# Editing a nanobody against a Kineosporia DsrE family protein

Target, a DsrE family protein from Kineosporia: MADSLVIEVTVGADAPERCNQAFTVAAAACAGGVPVEVWLSGEAAWLGLPGRAGELTLDHTTPLSELLEIVLEVGRVRVCTQAATRRGISLDDLIEPITIGGAASYVERILRDGTQVVVY

Starting nanobody, numbered sequentially rather than by antibody convention: QVQLQESGGGLVQAGGSLRLSCAASGSFTIMLPAGWYRQAPGKQRELVAHSRRNRSSEYADSVKGRFTISRDNAKNTVYLQMNSLKPEDTAVYYCNAKFLFRSLSTYDYWGQGTQVTVSS

Predicted structure:
């Protein structure tokens, strides 16, 4: 039986509805007491920078910036190393306490017993 | 709905200490950022200290080194330890906290305030 959730978000402003849905699911899991870890790759990597989630607007949903704040308060957020490197994003650019993690760390995390993984 | 109940205010001599408590009750899932504000007569309400779950606490310059905010998430309670009190700390102190509900709604609530009076 799953006891934690890993959500990989691969889209940002390039697919606003899918991005917002990923964070909606993450925030809902947080609200339900489920341990949540969000991994940002592709254009989602930009969301790790201050103010960027607020630039994405979508009707009839909780704003992305609010969903991100819930996940930052309750869960964990990590940016994929390659996505960060490709975009010139360093740890110092990221919202506290977002960290950078590589593929080996991602594999170790998702193979932990009781983990469910969803990719958006 | 949520209620915030402050306690611990009162009259104290300059140089003394007080510990404020703010206990939350109601139908919420998680208490998110919480903090203390104060308002002296004729002045605007100002931030005193702010506690986040996964980030560093924040303090007004005028209280750094003298005041300490802490939280007990299991008791949904936020504390403000006030040391080396000065007459200029005299004010009504208000608790404010943001709460997450299962609907993914977040709302801020305020307590009714507790008077702190520091005599010289």
């Amino acid at each position: 039986m799953a006891d934690s959730l890993v959500i990989e978000v691969t889209v940002g402003a390039d697919a606003p509805e899918r991005c917002n849905q990923a964070f909606t699911v993450a925030a809902a899991a947080c609200a339900g007491g489920v341990p949540v870890e969000v991994w940002l790759s592709g254009e989602a990597a930009w969301l790790g920078l201050p103010g960027r989630a607020g630039e994405l607007t979508l009707d009839h949903t909780t704003p992305l910036s609010e969903l991100l704040e819930i996940v930052l308060e309750v869960g964990r957020v990590r940016v994929c190393t390659q996505a960060a490197t490709r975009r010139g994003i360093s740890l110092d650019d990221l919202i506290e306490p977002i960290t950078i993690g590589g593929a080996a760390s991602y594999v170790e995390r998702i193979l932990r017993d009781g983990t469910q993984v969803v990719v958006y | 709905q949520v209620q915030l109940q402050e306690s611990g205010g009162g009259l104290v001599q300059a140089g003394g200490s007080l510990r404020l408590s703010c206990a939350a009750s109601g139908s919420f899932t998680i208490m998110l950022p919480a903090g203390w504000y104060r308002q002296a007569p004729g002045k605007q309400r100002e931030l005193v200290a702010h506690s986040r779950r996964n980030r560093s606490s924040e303090y007004a310059d005028s209280v750094k080194g003298r005041f300490t905010i802490s939280r007990d998430n299991a008791k949904n309670t936020v504390y403000l330890q006030m040391n080396s009190l000065k007459p200029e700390d005299t004010a009504v102190y208000y608790c404010n906290a943001k709460f997450l509900f299962r609907s993914l709604s977040t709302y801020d609530y305020w307590g009714q305030g507790t008077q702190v009076t520091v005599s010289s």

All structures and binding outcomes here are computed predictions, not measurements.

## Trial 1: Thr29 to Ser, Leu104 to Asp

Q: How do these CDR1 and CDR3 edits compare with the starting nanobody, the first template?

A: Predicted affinity is lower. Ser29 hydrogen-bonds to the backbone of target Ala31, but Asp104 keeps only Ala28 of the target's Ala27 and Ala28 that leucine covered. A charge probably suits this nonpolar patch poorly.

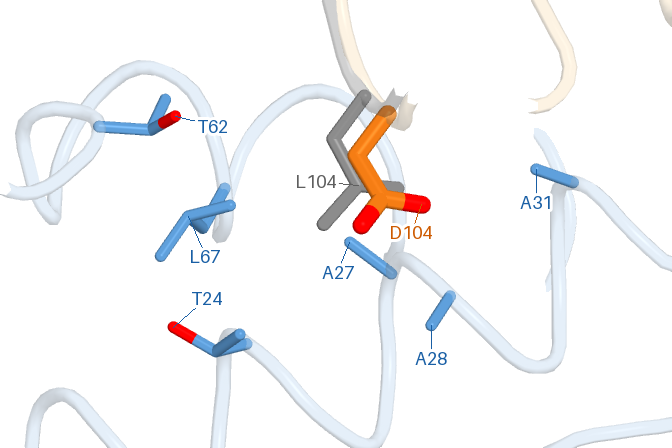
Leu104 to Asp near target Ala27 and Ala28, with the old side chain gray, the new orange and target residues blue. Each close-up shows one of several predicted models, with close polar atoms joined by dashes; some don't hold up in repeat predictions, and the text doesn't count them.

## Trial 2: Arg53 to Met, Thr106 to Arg

Q: What happens when CDR2 loses an arginine and CDR3 gains one?

A: The pair underperforms in silico. Arg106 retains contact with target Ile70 and adds a salt bridge to target Glu73. However, Met53 loses arginine's backbone hydrogen bond and most contact with Glu73, while binder residues 55 and 56 loosen their hold.

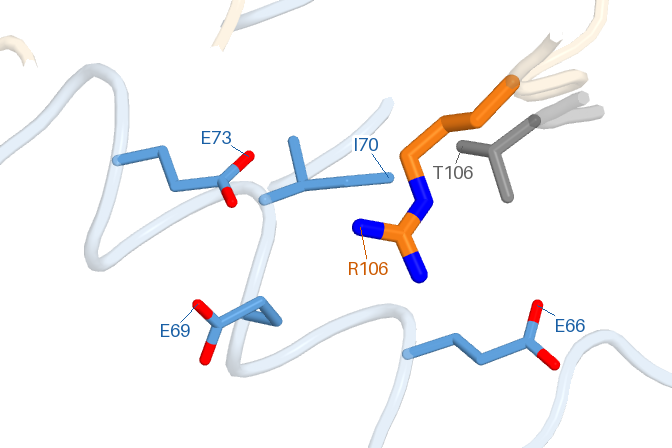
Thr106 to Arg near target Ile70 and Glu73.

## Trial 3: Arg53 to Phe, Leu100 to Phe

Q: How do aromatic rings fare in CDR2 and CDR3?

A: They are predicted to be strongly deleterious. Arg53 lay against target Glu73, and Leu100 against target Ala31 and Ile70. The edited nanobody cannot be placed reliably, so contacts offer no explanation.

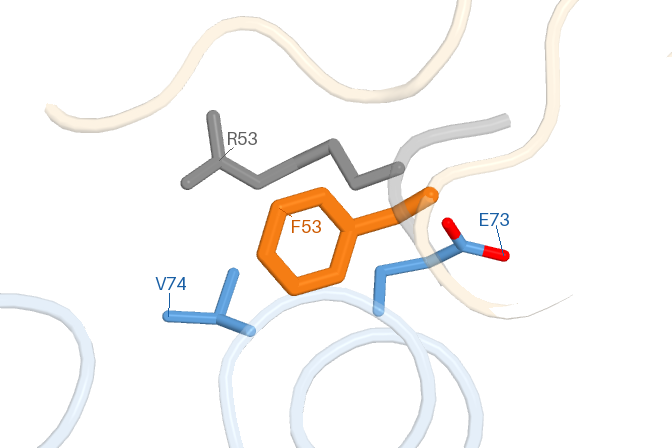
Arg53 to Phe near target Glu73 and Val74.

## Trial 4: Pro33 to Arg, Ser56 to Arg

Q: What does extra positive charge in CDR1 and CDR2 do?

A: It is predicted to be neutral, and the template stays. Arg56 adds a salt bridge to target Glu96, which serine already hydrogen-bonded. Possibly offsetting this, Arg33 only grazes target Glu73, where proline rested, and binder Arg55 leaves target Leu72.

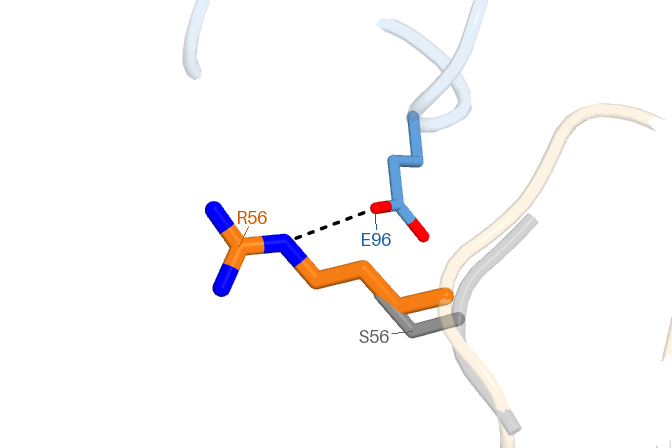
Ser56 to Arg near target Glu96.

## Trial 5: Asn54 to Gln, Leu104 to Phe

Q: What follows from larger side chains in CDR2 and CDR3?

A: Predicted affinity is higher, making this the new template. Gln54 keeps asparagine's hydrogen bonds to the backbone of target Leu72 and Glu73 and also reaches that of Gly75. Phe104 extends the nonpolar contact from target Ala27 and Ala28 to Thr24 and Leu67. Either edit could be responsible.

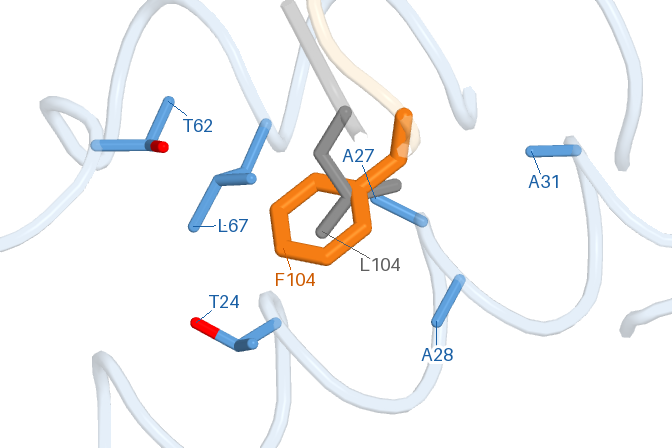
Leu104 to Phe near target Thr24, Ala27, Ala28 and Leu67.

## Trial 6: Leu32 to Ile, Pro33 to Ala

Q: How does the template respond to these neighboring CDR1 edits?

A: Predicted affinity is about the same, so neither is kept. Ile32 rests on target Glu73 as leucine did, while Ala33 loses proline's contact there. Binder Lys98 replaces Arg52 and Arg55 as the salt-bridge partner of target Glu69.

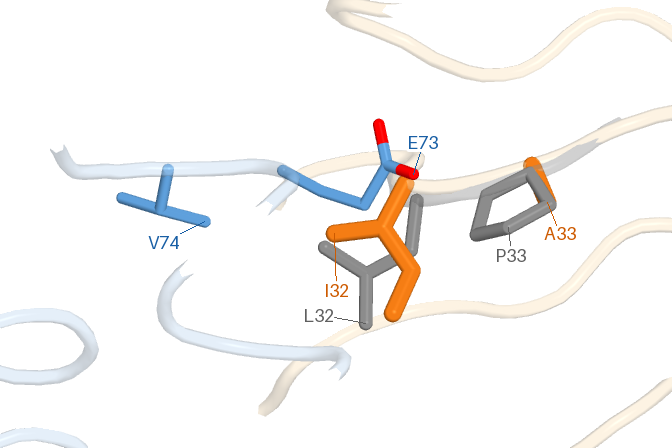
Leu32 to Ile and Pro33 to Ala near target Glu73 and Val74.

## Trial 7: Ile30 to Pro, Leu100 to Met

Q: What comes of a rigid residue in CDR1 and a flexible one in CDR3?

A: The design underperforms badly in silico. Met100 adds target Cys30 to leucine's partners, Ala31 and Ile70. But Pro30 gives up target Val74, and binder Leu32 leaves target Glu73, suggesting that proline distorts CDR1.

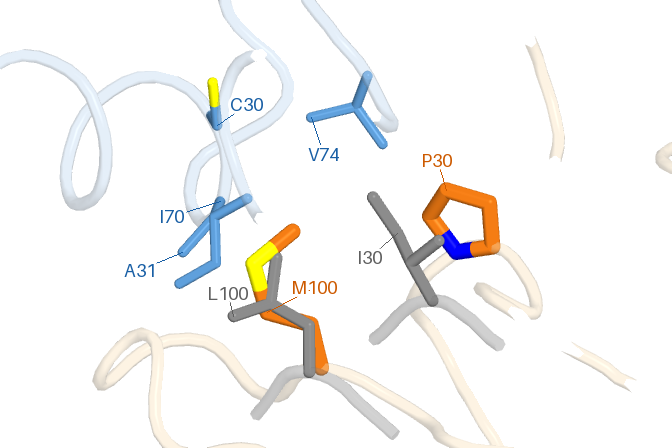
Leu100 to Met and Ile30 to Pro near target Cys30, Ala31, Ile70 and Val74.

## Trial 8: Thr29 to Ser, Ser56 to Gly

Q: How do smaller side chains fare in CDR1 and CDR2?

A: Together they are predicted to be deleterious. Ser29 hydrogen-bonds to the backbone of target Ala31, which threonine only brushed. Gly56 loses serine's hydrogen bonds to target Glu96, and binder Leu32, Pro33 and Arg52 stop nestling against target Glu73. Glycine may leave CDR2 too mobile.

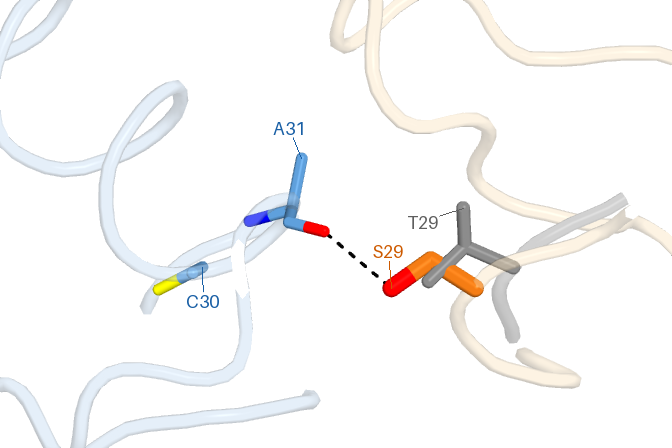
Thr29 to Ser near target Cys30 and Ala31.

## Trial 9: Arg53 to Ile, Ser56 to Thr

Q: What do beta-branched residues do in CDR2?

A: Predicted affinity is lower. Thr56 preserves the hydrogen bonds to target Glu96. Ile53 keeps the backbone hydrogen bond to target Glu73 but no longer lies against it, so losing arginine's long, positive side chain is the likelier cause.

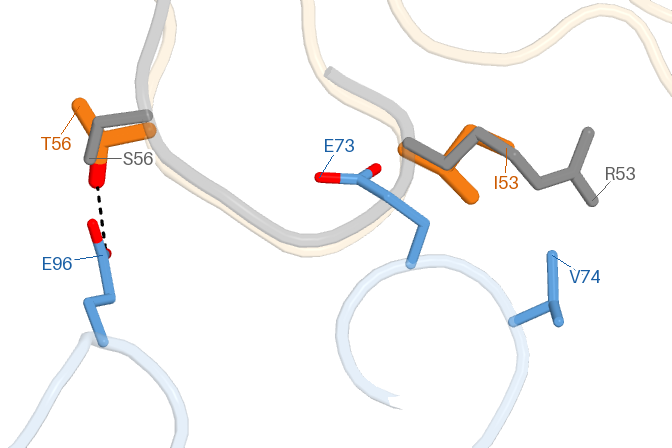
Arg53 to Ile and Ser56 to Thr near target Glu73, Val74 and Glu96.

## Trial 10: Thr29 to Ser, Leu32 to Tyr

Q: What happens when one CDR1 residue shrinks and another grows?

A: Predicted affinity is much lower. Ser29 again bonds to the backbone of target Ala31, and Tyr32 touches target Ile70 as well as Glu73. Binder Pro33 and Thr106 lose Glu73 and Ile70 respectively, perhaps crowded out by the ring.

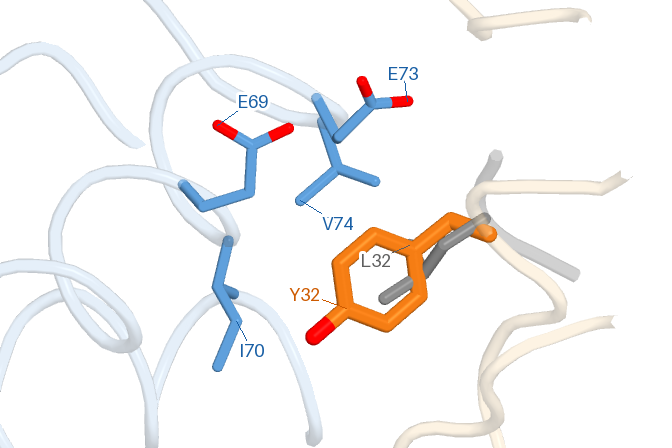
Leu32 to Tyr near target Ile70 and Glu73.

## Trial 11: Thr29 to Ile, Phe104 to Tyr

Q: What if CDR1 loses a hydroxyl and CDR3 gains one?

A: The exchange is predicted to be neutral and is not kept. Ile29, like threonine, only skims target Ala31. Tyr104 covers target Thr24, Ala27, Ala28 and Leu67 as phenylalanine did, so its hydroxyl seems tolerated.

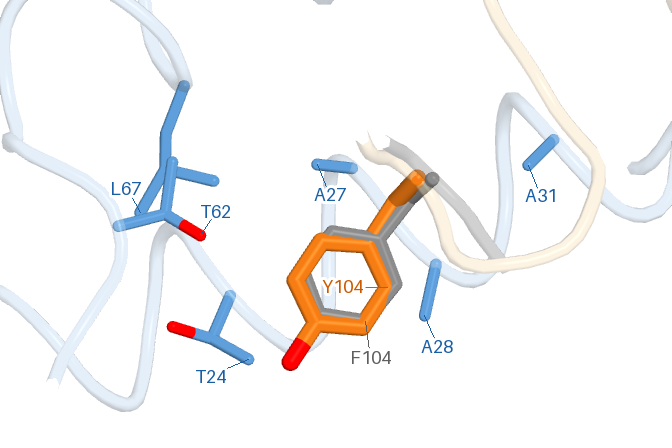
Phe104 to Tyr near target Thr24, Ala27, Ala28 and Leu67.

## Trial 12: Gln54 to Leu, Ser56 to Tyr

Q: How does a more hydrophobic CDR2 perform?

A: It underperforms by a wide margin in silico, with no dependable bound arrangement. Leucine's side chain cannot make glutamine's hydrogen bonds to the target backbone, and tyrosine is much bulkier than the serine beside target Glu96. Either might matter, though no contacts confirm it.

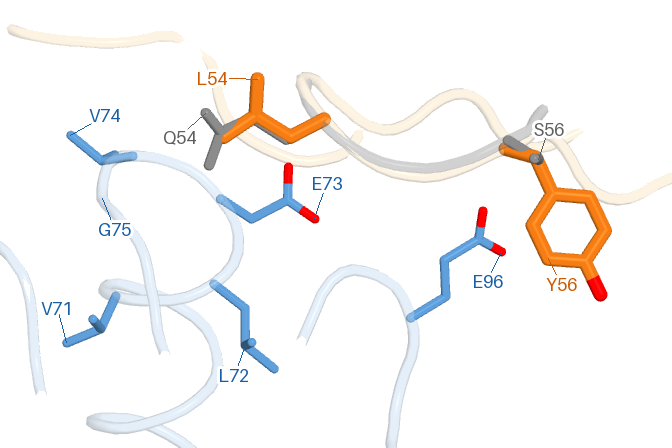
Gln54 to Leu and Ser56 to Tyr near target Leu72, Glu73, Gly75 and Glu96.

## Trial 13: Ile30 to Asp, Phe104 to Met

Q: What do an acid in CDR1 and a methionine in CDR3 bring?

A: The pair outperforms in silico and becomes the template. Asp30 touches target Val74 as isoleucine did, while Met104 keeps target Thr24, Ala27 and Ala28 but loses Leu67. The gain may be indirect: binder Thr29 now hydrogen-bonds to the backbone of target Ala31, and binder Arg52 forms a salt bridge with target Glu73.

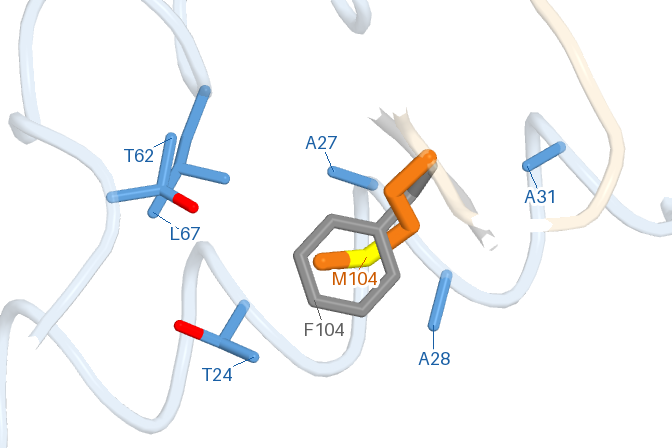
Phe104 to Met near target Thr24, Ala27, Ala28 and Leu67.

## Trial 14: Asp30 to Ile, Arg102 to Met

Q: What follows from replacing charged residues in CDR1 and CDR3?

A: The change is predicted to be deleterious. Ile30 still meets target Val74, and Met102, like arginine, only brushes target Ala31. Binder Thr29 loosens against Ala31, and binder Arg53 loses Val74. Asp30 may help position the loops, but these edits are not tested separately.

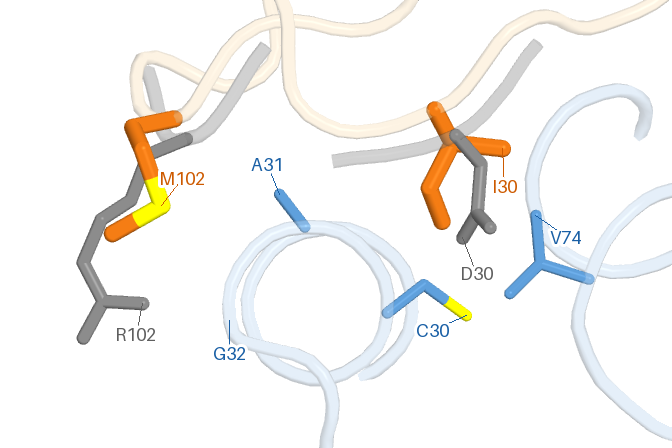
Asp30 to Ile and Arg102 to Met near target Ala31, Gly32 and Val74.

## Trial 15: Leu32 to Tyr, Arg55 to Pro

Q: How do a CDR1 tyrosine and a CDR2 proline fare?

A: Predicted affinity is far lower. Tyr32 keeps leucine's contact with target Glu73. Pro55 forfeits arginine's salt bridges to target Glu69 and Glu73 and nearly all contact with target Leu72, Glu96 and Pro97. That loss looks costly, though Tyr32 also accompanies the large drop in trial 10.

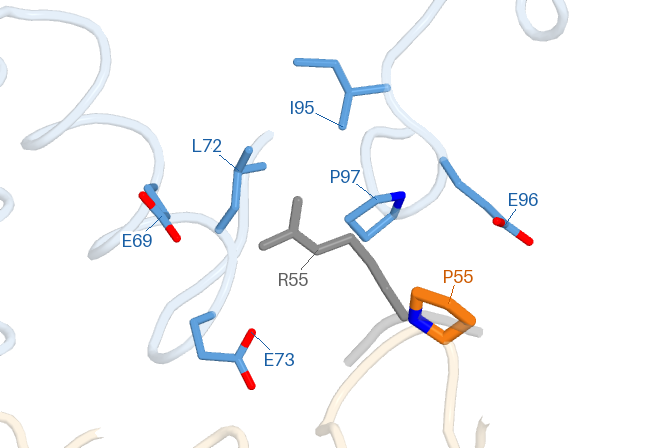
Arg55 to Pro near target Glu69, Leu72, Glu73, Glu96 and Pro97.

## Trial 16: Thr29 to Ile, Arg52 to Ser

Q: What results from a nonpolar residue in CDR1 and a short one in CDR2?

A: The design underperforms in silico. Ile29 loses threonine's hydrogen bond to the backbone of target Ala31, and Ser52 loses the salt bridges to target Glu69 and Glu73. Both losses plausibly contribute.

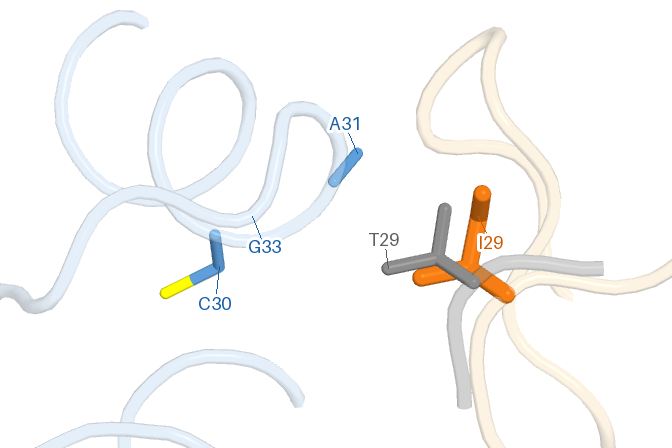
Thr29 to Ile near target Cys30 and Ala31.

## What the predictions favor

The best design comes from trial 13 and carries Ile30 to Asp, Asn54 to Gln and Leu104 to Met. Its predicted affinity is much higher than the starting nanobody's, with moderate confidence in the modelled interface.

Final nanobody: QVQLQESGGGLVQAGGSLRLSCAASGSFTDMLPAGWYRQAPGKQRELVAHSRRQRSSEYADSVKGRFTISRDNAKNTVYLQMNSLKPEDTAVYYCNAKFLFRSMSTYDYWGQGTQVTVSS

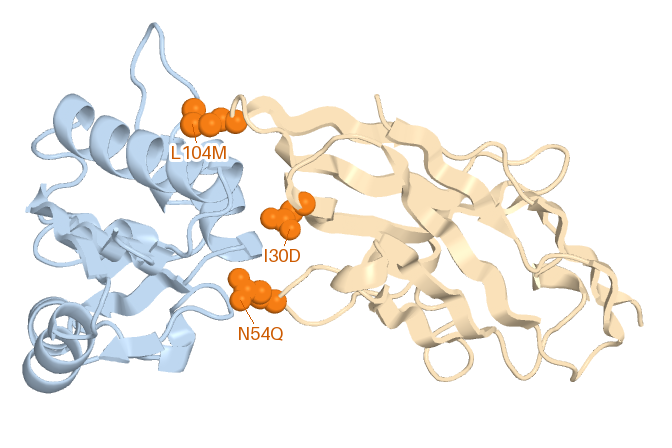
The final complex, with the target pale blue, the binder pale orange and side chains that differ from the start as orange spheres.

Because edits come in pairs, individual preferences are inferences. Around target Glu69 and Glu73, the predictions favor arginines at binder positions 52, 53 and 55. Binder Gln54 supplies hydrogen bonds to the target backbone, and position 56 needs a partner for target Glu96, such as serine or arginine.

The target's nonpolar helical surface suits uncharged, largely hydrophobic side chains: binder Met104 or an aromatic residue over Ala27 and Ala28, and binder Leu100 against Ala31 and Ile70. In CDR1, the predictions favor Thr29, Asp30 and leucine or isoleucine at 32, while position 33 appears tolerant.

They disfavor designs that remove the CDR2 arginines or carry Asp104, Tyr32, Gly56, a more hydrophobic CDR2, or proline at binder position 30 or 55.